# Antibody Fv variants against an Actinomycetes stress responsive A/B barrel domain protein

Target, stress responsive A/B barrel domain protein: MNESQFMHVVAFTLKPGVSREDPRAQAAATITSGHPAAIPEIATWYCGWDITHRPDSADFLLVSTFDTAADCETFQSHPEHQRGKEAWRQIATWMVADILPCGGEHS

Starting Fv, with heavy (HC) and light (LC) chains each numbered sequentially: VH: QVQLVQSGAEVKKPGASVKVSCKAFGYDLNKRTLHWVRQAPGQGLEWVGWINPLIGVANYAQKFQGRVTMTRDTSISTAYMELSRLRSDDTAVYYCARDLRAFSGLDIWGQGTMVTVSS VL: DIQMTQSPSSVSASVGDRVTIACRASESTNLPANWYQQRPGKAPQLLIYANSKLHSGVPSRFSGSGSGTDFTLTINSLQPEDFATYYCQQASPNSVTFGGGTKLEIK

A model of the two together, with the target as the first chain:
């Protein structure tokens, strides 16, 4: 088992009536973008707004990795992560996928 | 031993392109973001951009947007930076550097690649 | 983008002295500062991350402090091997900025 590549992906969809320009949406994205500075367990972090606006597109995507499942668990309970979740909960729903990347380097 | 080893010095004419390689040893290239930083002779450090090698996405400093491309080949543990439409003020040492953890400091640096742009 | 202003641009000091180098961000971002040492002809090396945490193998005479817009690197009991240029840095996914550098010369 590749214990050094735990990938956590979140796709956010804004609730009806909420645009990406809404101050609450911008604040939530800002909080999420700031997680790496406060949460040392995060190995890599990439997030941003969807640019294609297809009918089946999410609005905001987060791709993160952790060295271990335990690091991800620590991230999950971190106060800054909880603050981000609360901000998103007001204006969005989301889907989560936790995977071990296929074809990645395995030890 | 964690190490980043870069390709050798390049001399280019204005308008050309240069592609610098950075090979990772002793760690999985996919586990950490990789940055490129340059330093003109006698000057400070200037960030060029980063790549997430696992998913192949990159982000570039605004100054370089449209002229720089960062890629990787994970099968040989190697990252690349290509800078096009070179001009004399692109003369610098170019470093690759590994992010310790998501934007928390660059803990391993390559030895640097001197790129000289002259007519 | 964030500008990082470092002062002084150079300093001469004697072995055993205490030296403080300042770094100021152009705006408050809540981002931590990192510090690097670069010896002549060599690549930079990480000294301090997350404002105040020493990187592995860094002597305890180095310390970092600060928050908001004002950050400092302090070298207590300066040693001959500390002759180098020092850079501060802030980093986020969208912006990585280095200070202009401070050259430390040993008298």
């Amino acid at each position: 088992m590749n214990e050094s590549q735990f990938m956590h992906v979140v796709a956010f969809t804004l609730k009806p009536g909420v645009s990406r320009e809404d101050p609450r949406a911008q604040a939530a994205a800002t909080i999420t973008s700031g997680h790496p500075a406060a949460i040392p367990e995060i190995a890599t972090w990439y997030c941003g707004w969807d640019i294609t606006h297809r009918p089946d597109s999410a609005d905001f995507l987060l791709v993160s990795t952790f060295d271990t499942a335990a690091d991800c668990e620590t991230f999950q309970s971190h106060p800054e992560h909880q603050r981000g979740k609360e901000a998103w909960r007001q204006i969005a729903t989301w889907m989560v996928a936790d995977i071990l990347p296929c074809g990645g380097e395995h030890s | 031993q964690v190490q980043l080893v870069q390709s050798g010095a390049e001399v280019k004419k204005p308008g050309a392109s240069v592609k610098v390689s950075c090979k990772a040893f002793g760690y999985d290239l996919n586990k950490r973001t990789l940055h490129w930083v340059r330093q003109a002779p006698g000057q400070g450090l200037e960030w060029v951009g980063w790549i997430n090698p696992l998913i192949g996405v990159a982000n570039y400093a605004q100054k370089f947007q449209g002229r720089v491309t960062m890629t990787r080949d994970t099968s040989i543990s190697t990252a690349y930076m290509e800078l096009s439409r070179l001009r004399s003020d692109d003369t610098a040492v170019y470093y690759c550097a590994r992010d310790l953890r998501a934007f928390s400091g660059l803990d391993i640096w390559g030895q640097g690649t001197m790129v000289t742009v002259s007519s | 983008d964030i500008q990082m202003t470092q002062s002084p641009s150079s300093v001469s000091a004697s072995v055993g002295d205490r030296v403080t180098i300042a770094c100021r961000a152009s705006e408050s971002t809540n981002l931590p500062a990192n510090w690097y040492q670069q010896r002549p002809g060599k690549a930079p090396q990480l000294l301090i991350y997350a404002n105040s945490k020493l990187h592995s193998g860094v002597p305890s005479r180095f310390s970092g402090s600060g928050s908001g817009t004002d950050f400092t690197l302090t070298i207590n009991s300066l040693q001959p091997e500390d002759f180098a240029t020092y850079y501060c840095q802030q980093a986020s996914p969208n912006s990585v900025t280095f200070g202009g550098g401070t050259k430390l010369e040993i008298k």

All structures and effects on binding described here are computed predictions, not measurements.

## 1. HC F103V

HC F103V, in CDR-H3, is predicted to impair binding severely. The phenylalanine rests against target P36, whereas the valine candidate has no reliable pose. A short side chain probably cannot replace the broad contact between ring and proline.

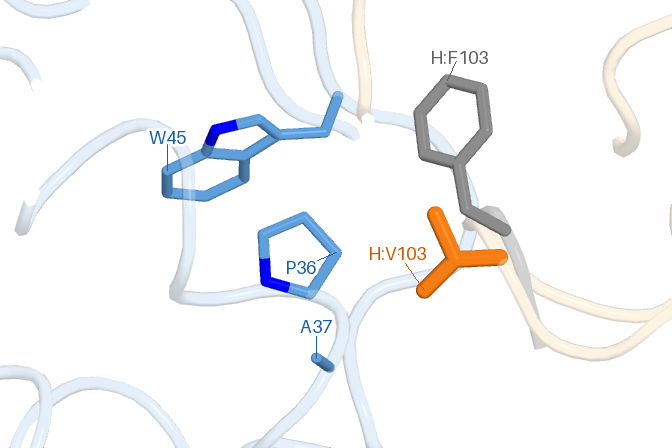
HC F103V, with the old side chain in gray, the new one in orange and target P36, A37 and W45 in blue. The close-ups each come from a single predicted structure, whose polar contacts are dashed; the discussion ignores those that don't recur across predictions.

## 2. HC R101Y

Candidate HC R101Y shows a large loss in predicted affinity. This CDR-H3 arginine forms salt bridges with target D67 and D71 and hydrogen-bonds to the target E41 backbone. With tyrosine the placement becomes uncertain, plausibly because the positive charge is gone.

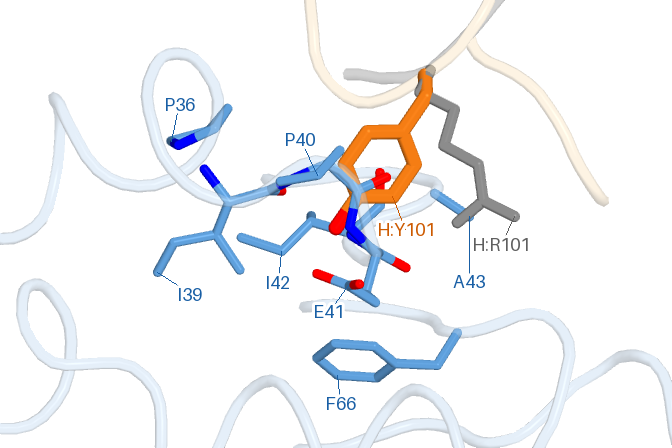
HC R101Y overlaid on the parent's pose, near target P40, E41 and I42.

## 3. HC R101W

HC R101W strongly disfavors modelled binding. No dependable complex emerges here either. Like tyrosine, tryptophan offers a rigid, neutral ring where the target's carboxylates and backbone oxygen seem to prefer a flexible cation.

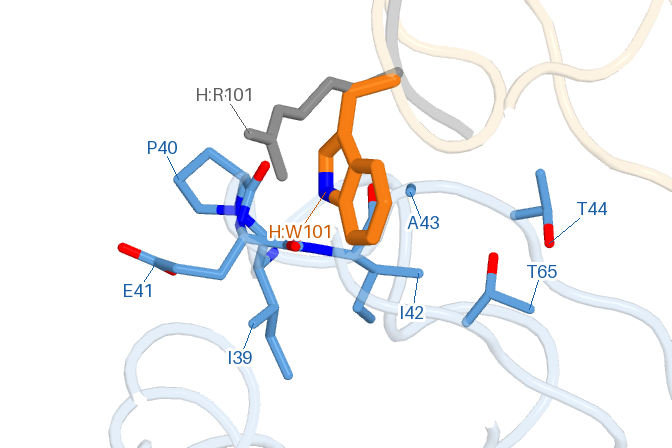
HC R101W overlaid on the parent's pose, near target P40, E41 and T65.

## 4. HC A102L

The interface after HC A102L is expected to be much less stable. The CDR-H3 alanine fits against target P36 and I42, and its backbone hydrogen-bonds to that of target A43. Leucine yields no convincing pose, suggesting little spare room where the main chains meet.

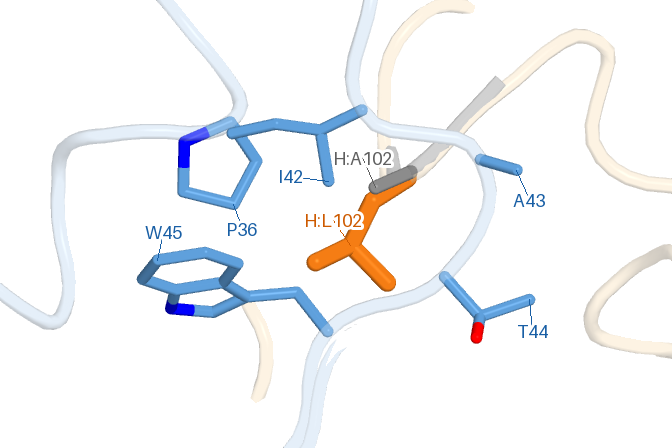
HC A102L overlaid on the parent's pose, near target P36, I42 and A43.

## 5. HC V57I

When introduced into CDR-H2, HC V57I has little effect on predicted binding. Both side chains lie against target Y46, so the extra carbon appears to add nothing useful. The parent keeps valine.

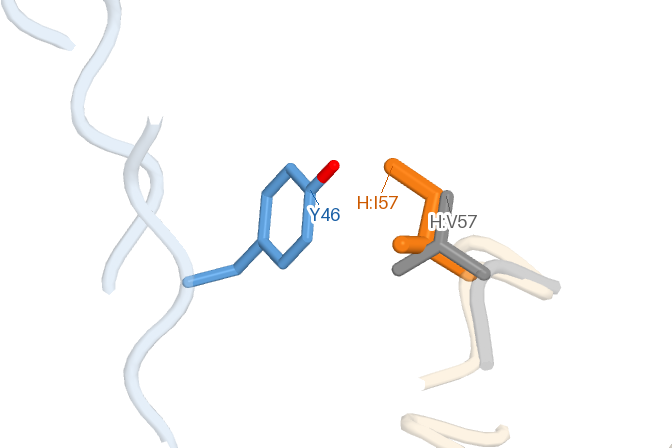
HC V57I beside target Y46.

## 6. HC R32H

HC R32H brings a steep drop in computed affinity. The CDR-H1 arginine forms a salt bridge with target D67, while the candidate cannot be placed with confidence. Histidine, shorter and mostly neutral, is unlikely to sustain that pairing.

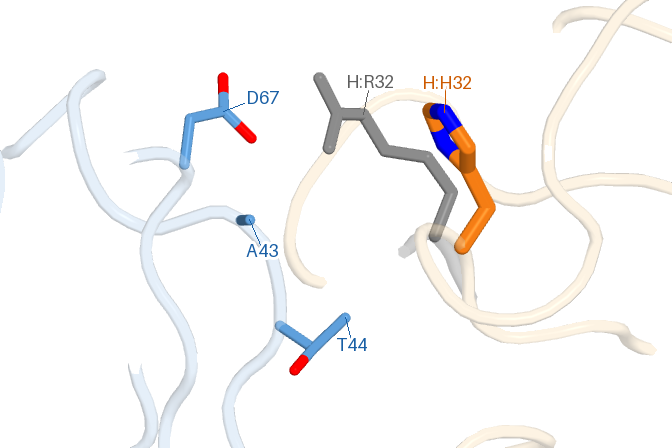
HC R32H with target A43, T44 and D67.

## 7. HC D28Y

HC D28Y, within CDR-H1, has a roughly neutral influence on predicted binding. Aspartate only grazes target Q5 and E105. Tyrosine leans on target M1, but HC R101 loses its salt bridge to target D71. These changes may offset each other, and the replacement is not kept.

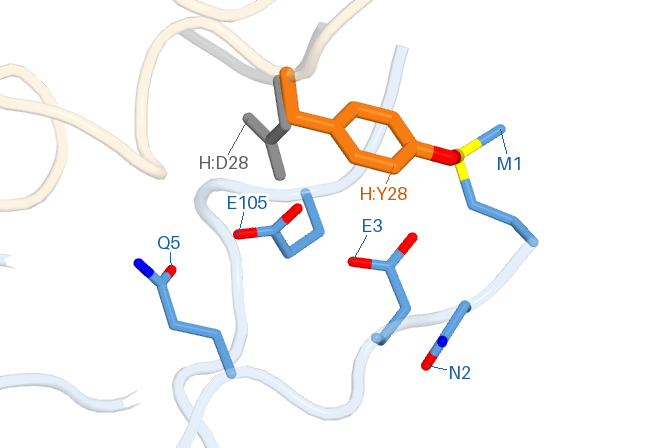
HC D28Y with target M1, Q5 and E105.

## 8. HC A102W

After HC A102W, the modelled interface is far less stable. Alanine's close fit at target P36, I42 and A43 gives way to an uncertain pose. As with leucine, added bulk is the likely cause.

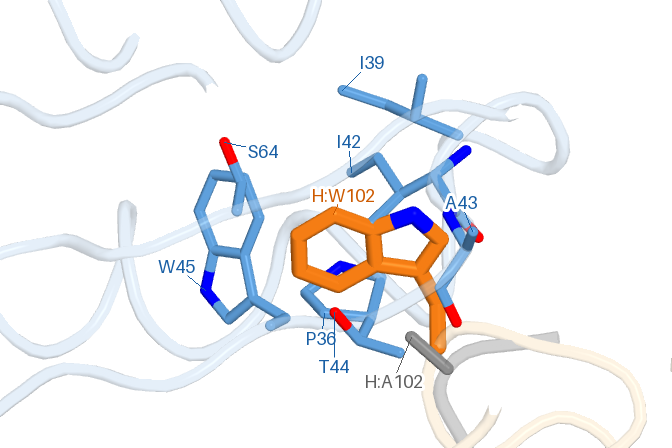
HC A102W overlaid on the parent's pose, near target P36, I42 and A43.

## 9. HC T33E

Introducing HC T33E into CDR-H1 improves predicted binding. Threonine hardly reaches target T44, whereas glutamate lies along it and hydrogen-bonds to the target W45 backbone. The longer side chain seems to supply both packing surface and an acceptor within reach of the main chain. This candidate becomes the parent.

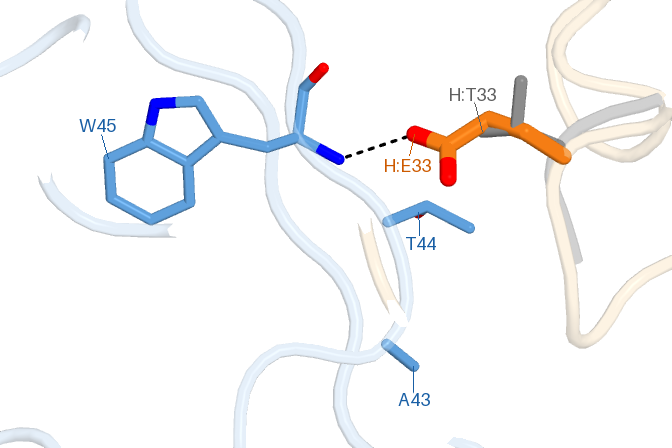
HC T33E with target A43, T44 and W45.

## 10. LC P93Q

Candidate LC P93Q gains predicted affinity over the new parent. The CDR-L3 proline merely brushes target S33 and W45. Glutamine sits against target Y46 and hydrogen-bonds to the target C47 backbone, which apparently outweighs a lost backbone hydrogen bond between HC A102 and target I42. The parent now carries HC T33E/LC P93Q.

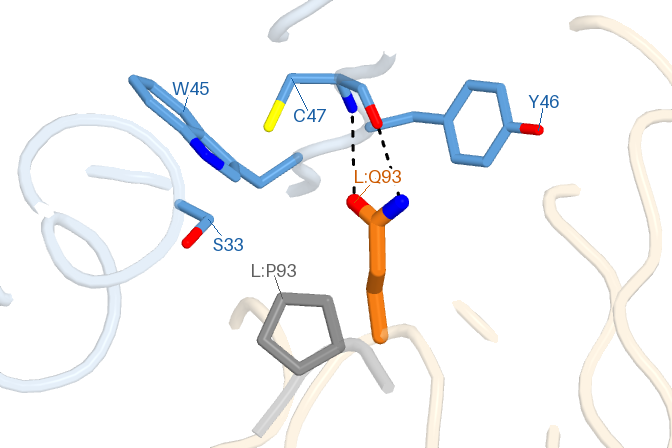
LC P93Q with target S33, W45, Y46 and C47.

## 11. HC N52V

HC N52V, within CDR-H2, disfavors predicted binding. Asparagine makes only slight contact with target T44, while valine presses on target T44 and Y46. Elsewhere, HC I55 gains contact with target V63 and LC P32 with target A37, but HC A102 loses target I42 and HC F103 loses target W45. The new packing may come at the expense of a more valuable CDR-H3 fit.

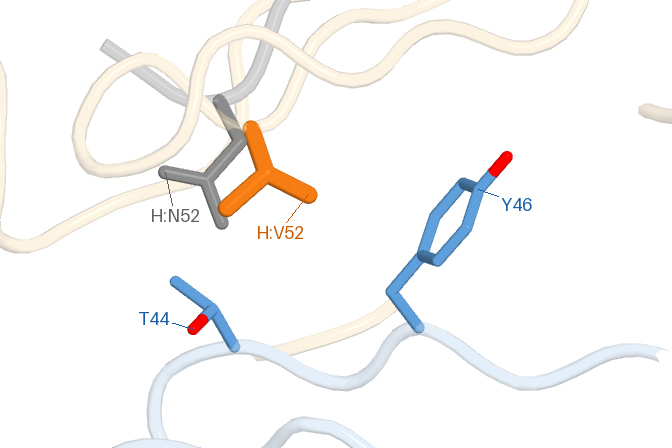
HC N52V with target T44 and Y46.

## 12. HC L54M

The interface after HC L54M is predicted to be about as stable as before. Either hydrophobic side chain at this CDR-H2 position covers target M7 and P101. HC I55 picks up target Y46 and V63, while the HC N30 backbone loses its hydrogen bond to target Q5. Leucine stays.

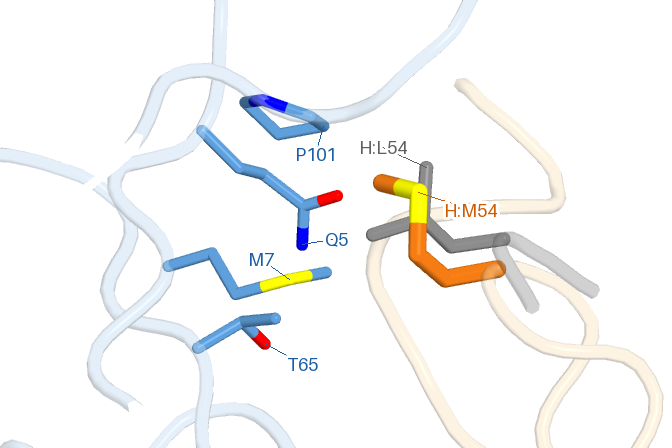
HC L54M with target Q5, M7, T65 and P101.

## 13. HC N52D

HC N52D greatly impairs computed binding. The parent's asparagine just skims target T44, yet the similarly sized aspartate leaves no trustworthy pose. That light contact does not explain the loss, although a negative charge may be poorly tolerated here.

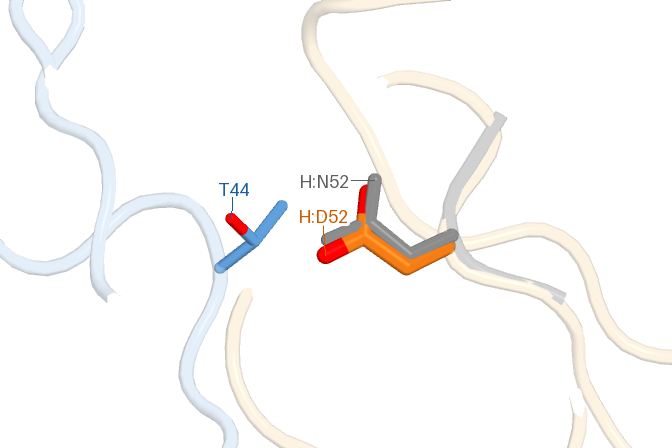
HC N52D overlaid on the parent's pose, beside target T44.

## 14. HC N30T

Candidate HC N30T shows essentially no change in predicted affinity. This CDR-H1 position keeps its backbone hydrogen bond to target Q5, and threonine adds one from its side chain. The new bond may only replace one with water, and asparagine is retained.

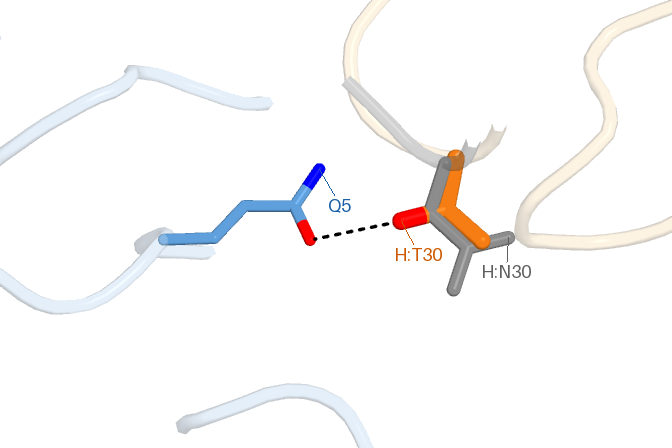
HC N30T beside target Q5.

## 15. HC N52F

HC N52F heavily disfavors modelled binding. In place of asparagine's glancing contact, the ring lies against target T44 and T65, and LC P32 gains contact with target A37. As with valine, HC A102 loses target I42 and HC F103 loses target W45. The bigger ring may disturb the fit further, though the contacts do not establish why it costs more.

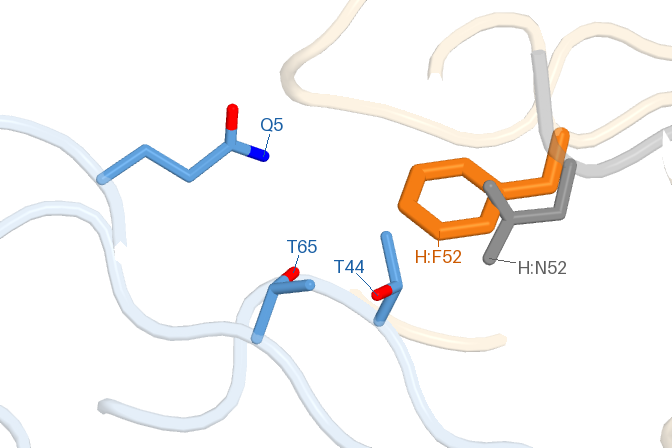
HC N52F with target Q5, T44 and T65.

## Final design and target preferences

The best candidate is HC T33E/LC P93Q, which has a confidently modelled interface and far better predicted binding than the starting Fv.

Final sequence: VH: QVQLVQSGAEVKKPGASVKVSCKAFGYDLNKRELHWVRQAPGQGLEWVGWINPLIGVANYAQKFQGRVTMTRDTSISTAYMELSRLRSDDTAVYYCARDLRAFSGLDIWGQGTMVTVSS VL: DIQMTQSPSSVSASVGDRVTIACRASESTNLPANWYQQRPGKAPQLLIYANSKLHSGVPSRFSGSGSGTDFTLTINSLQPEDFATYYCQQASQNSVTFGGGTKLEIK

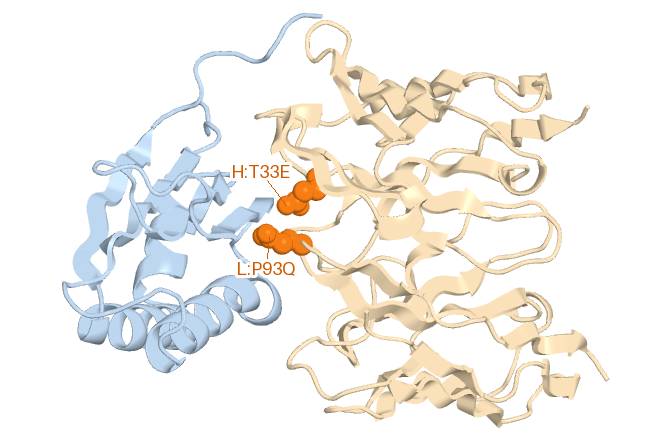
The final complex, with the target in pale blue, the binder in pale orange and the HC T33E/LC P93Q side chains as orange spheres.

The predictions favor long polar side chains that lie along the target's A43–C47 strand and hydrogen-bond to its backbone: glutamate at HC 33 and glutamine at LC 93. Hydrophobic residues support them, with HC W50 and V57 on target Y46 and HC L54 on target M7 and P101. Isoleucine at HC 57 or methionine at HC 54 serves about equally well.

They also favor arginine at HC 32, paired with target D67, and at HC 101. In the final model the latter engages target P40 instead of forming its initial salt bridges, so reach and hydrogen bonding may matter alongside charge. HC 102 is best kept small, with its backbone bonded to target A43, and HC 103 aromatic, resting on target W45 in the final model.

The changes predicted to harm binding are aromatic rings in place of either arginine, bulk at HC 102, shortening HC 103 to valine, and hydrophobic or acidic replacements for HC N52, even those that add contacts.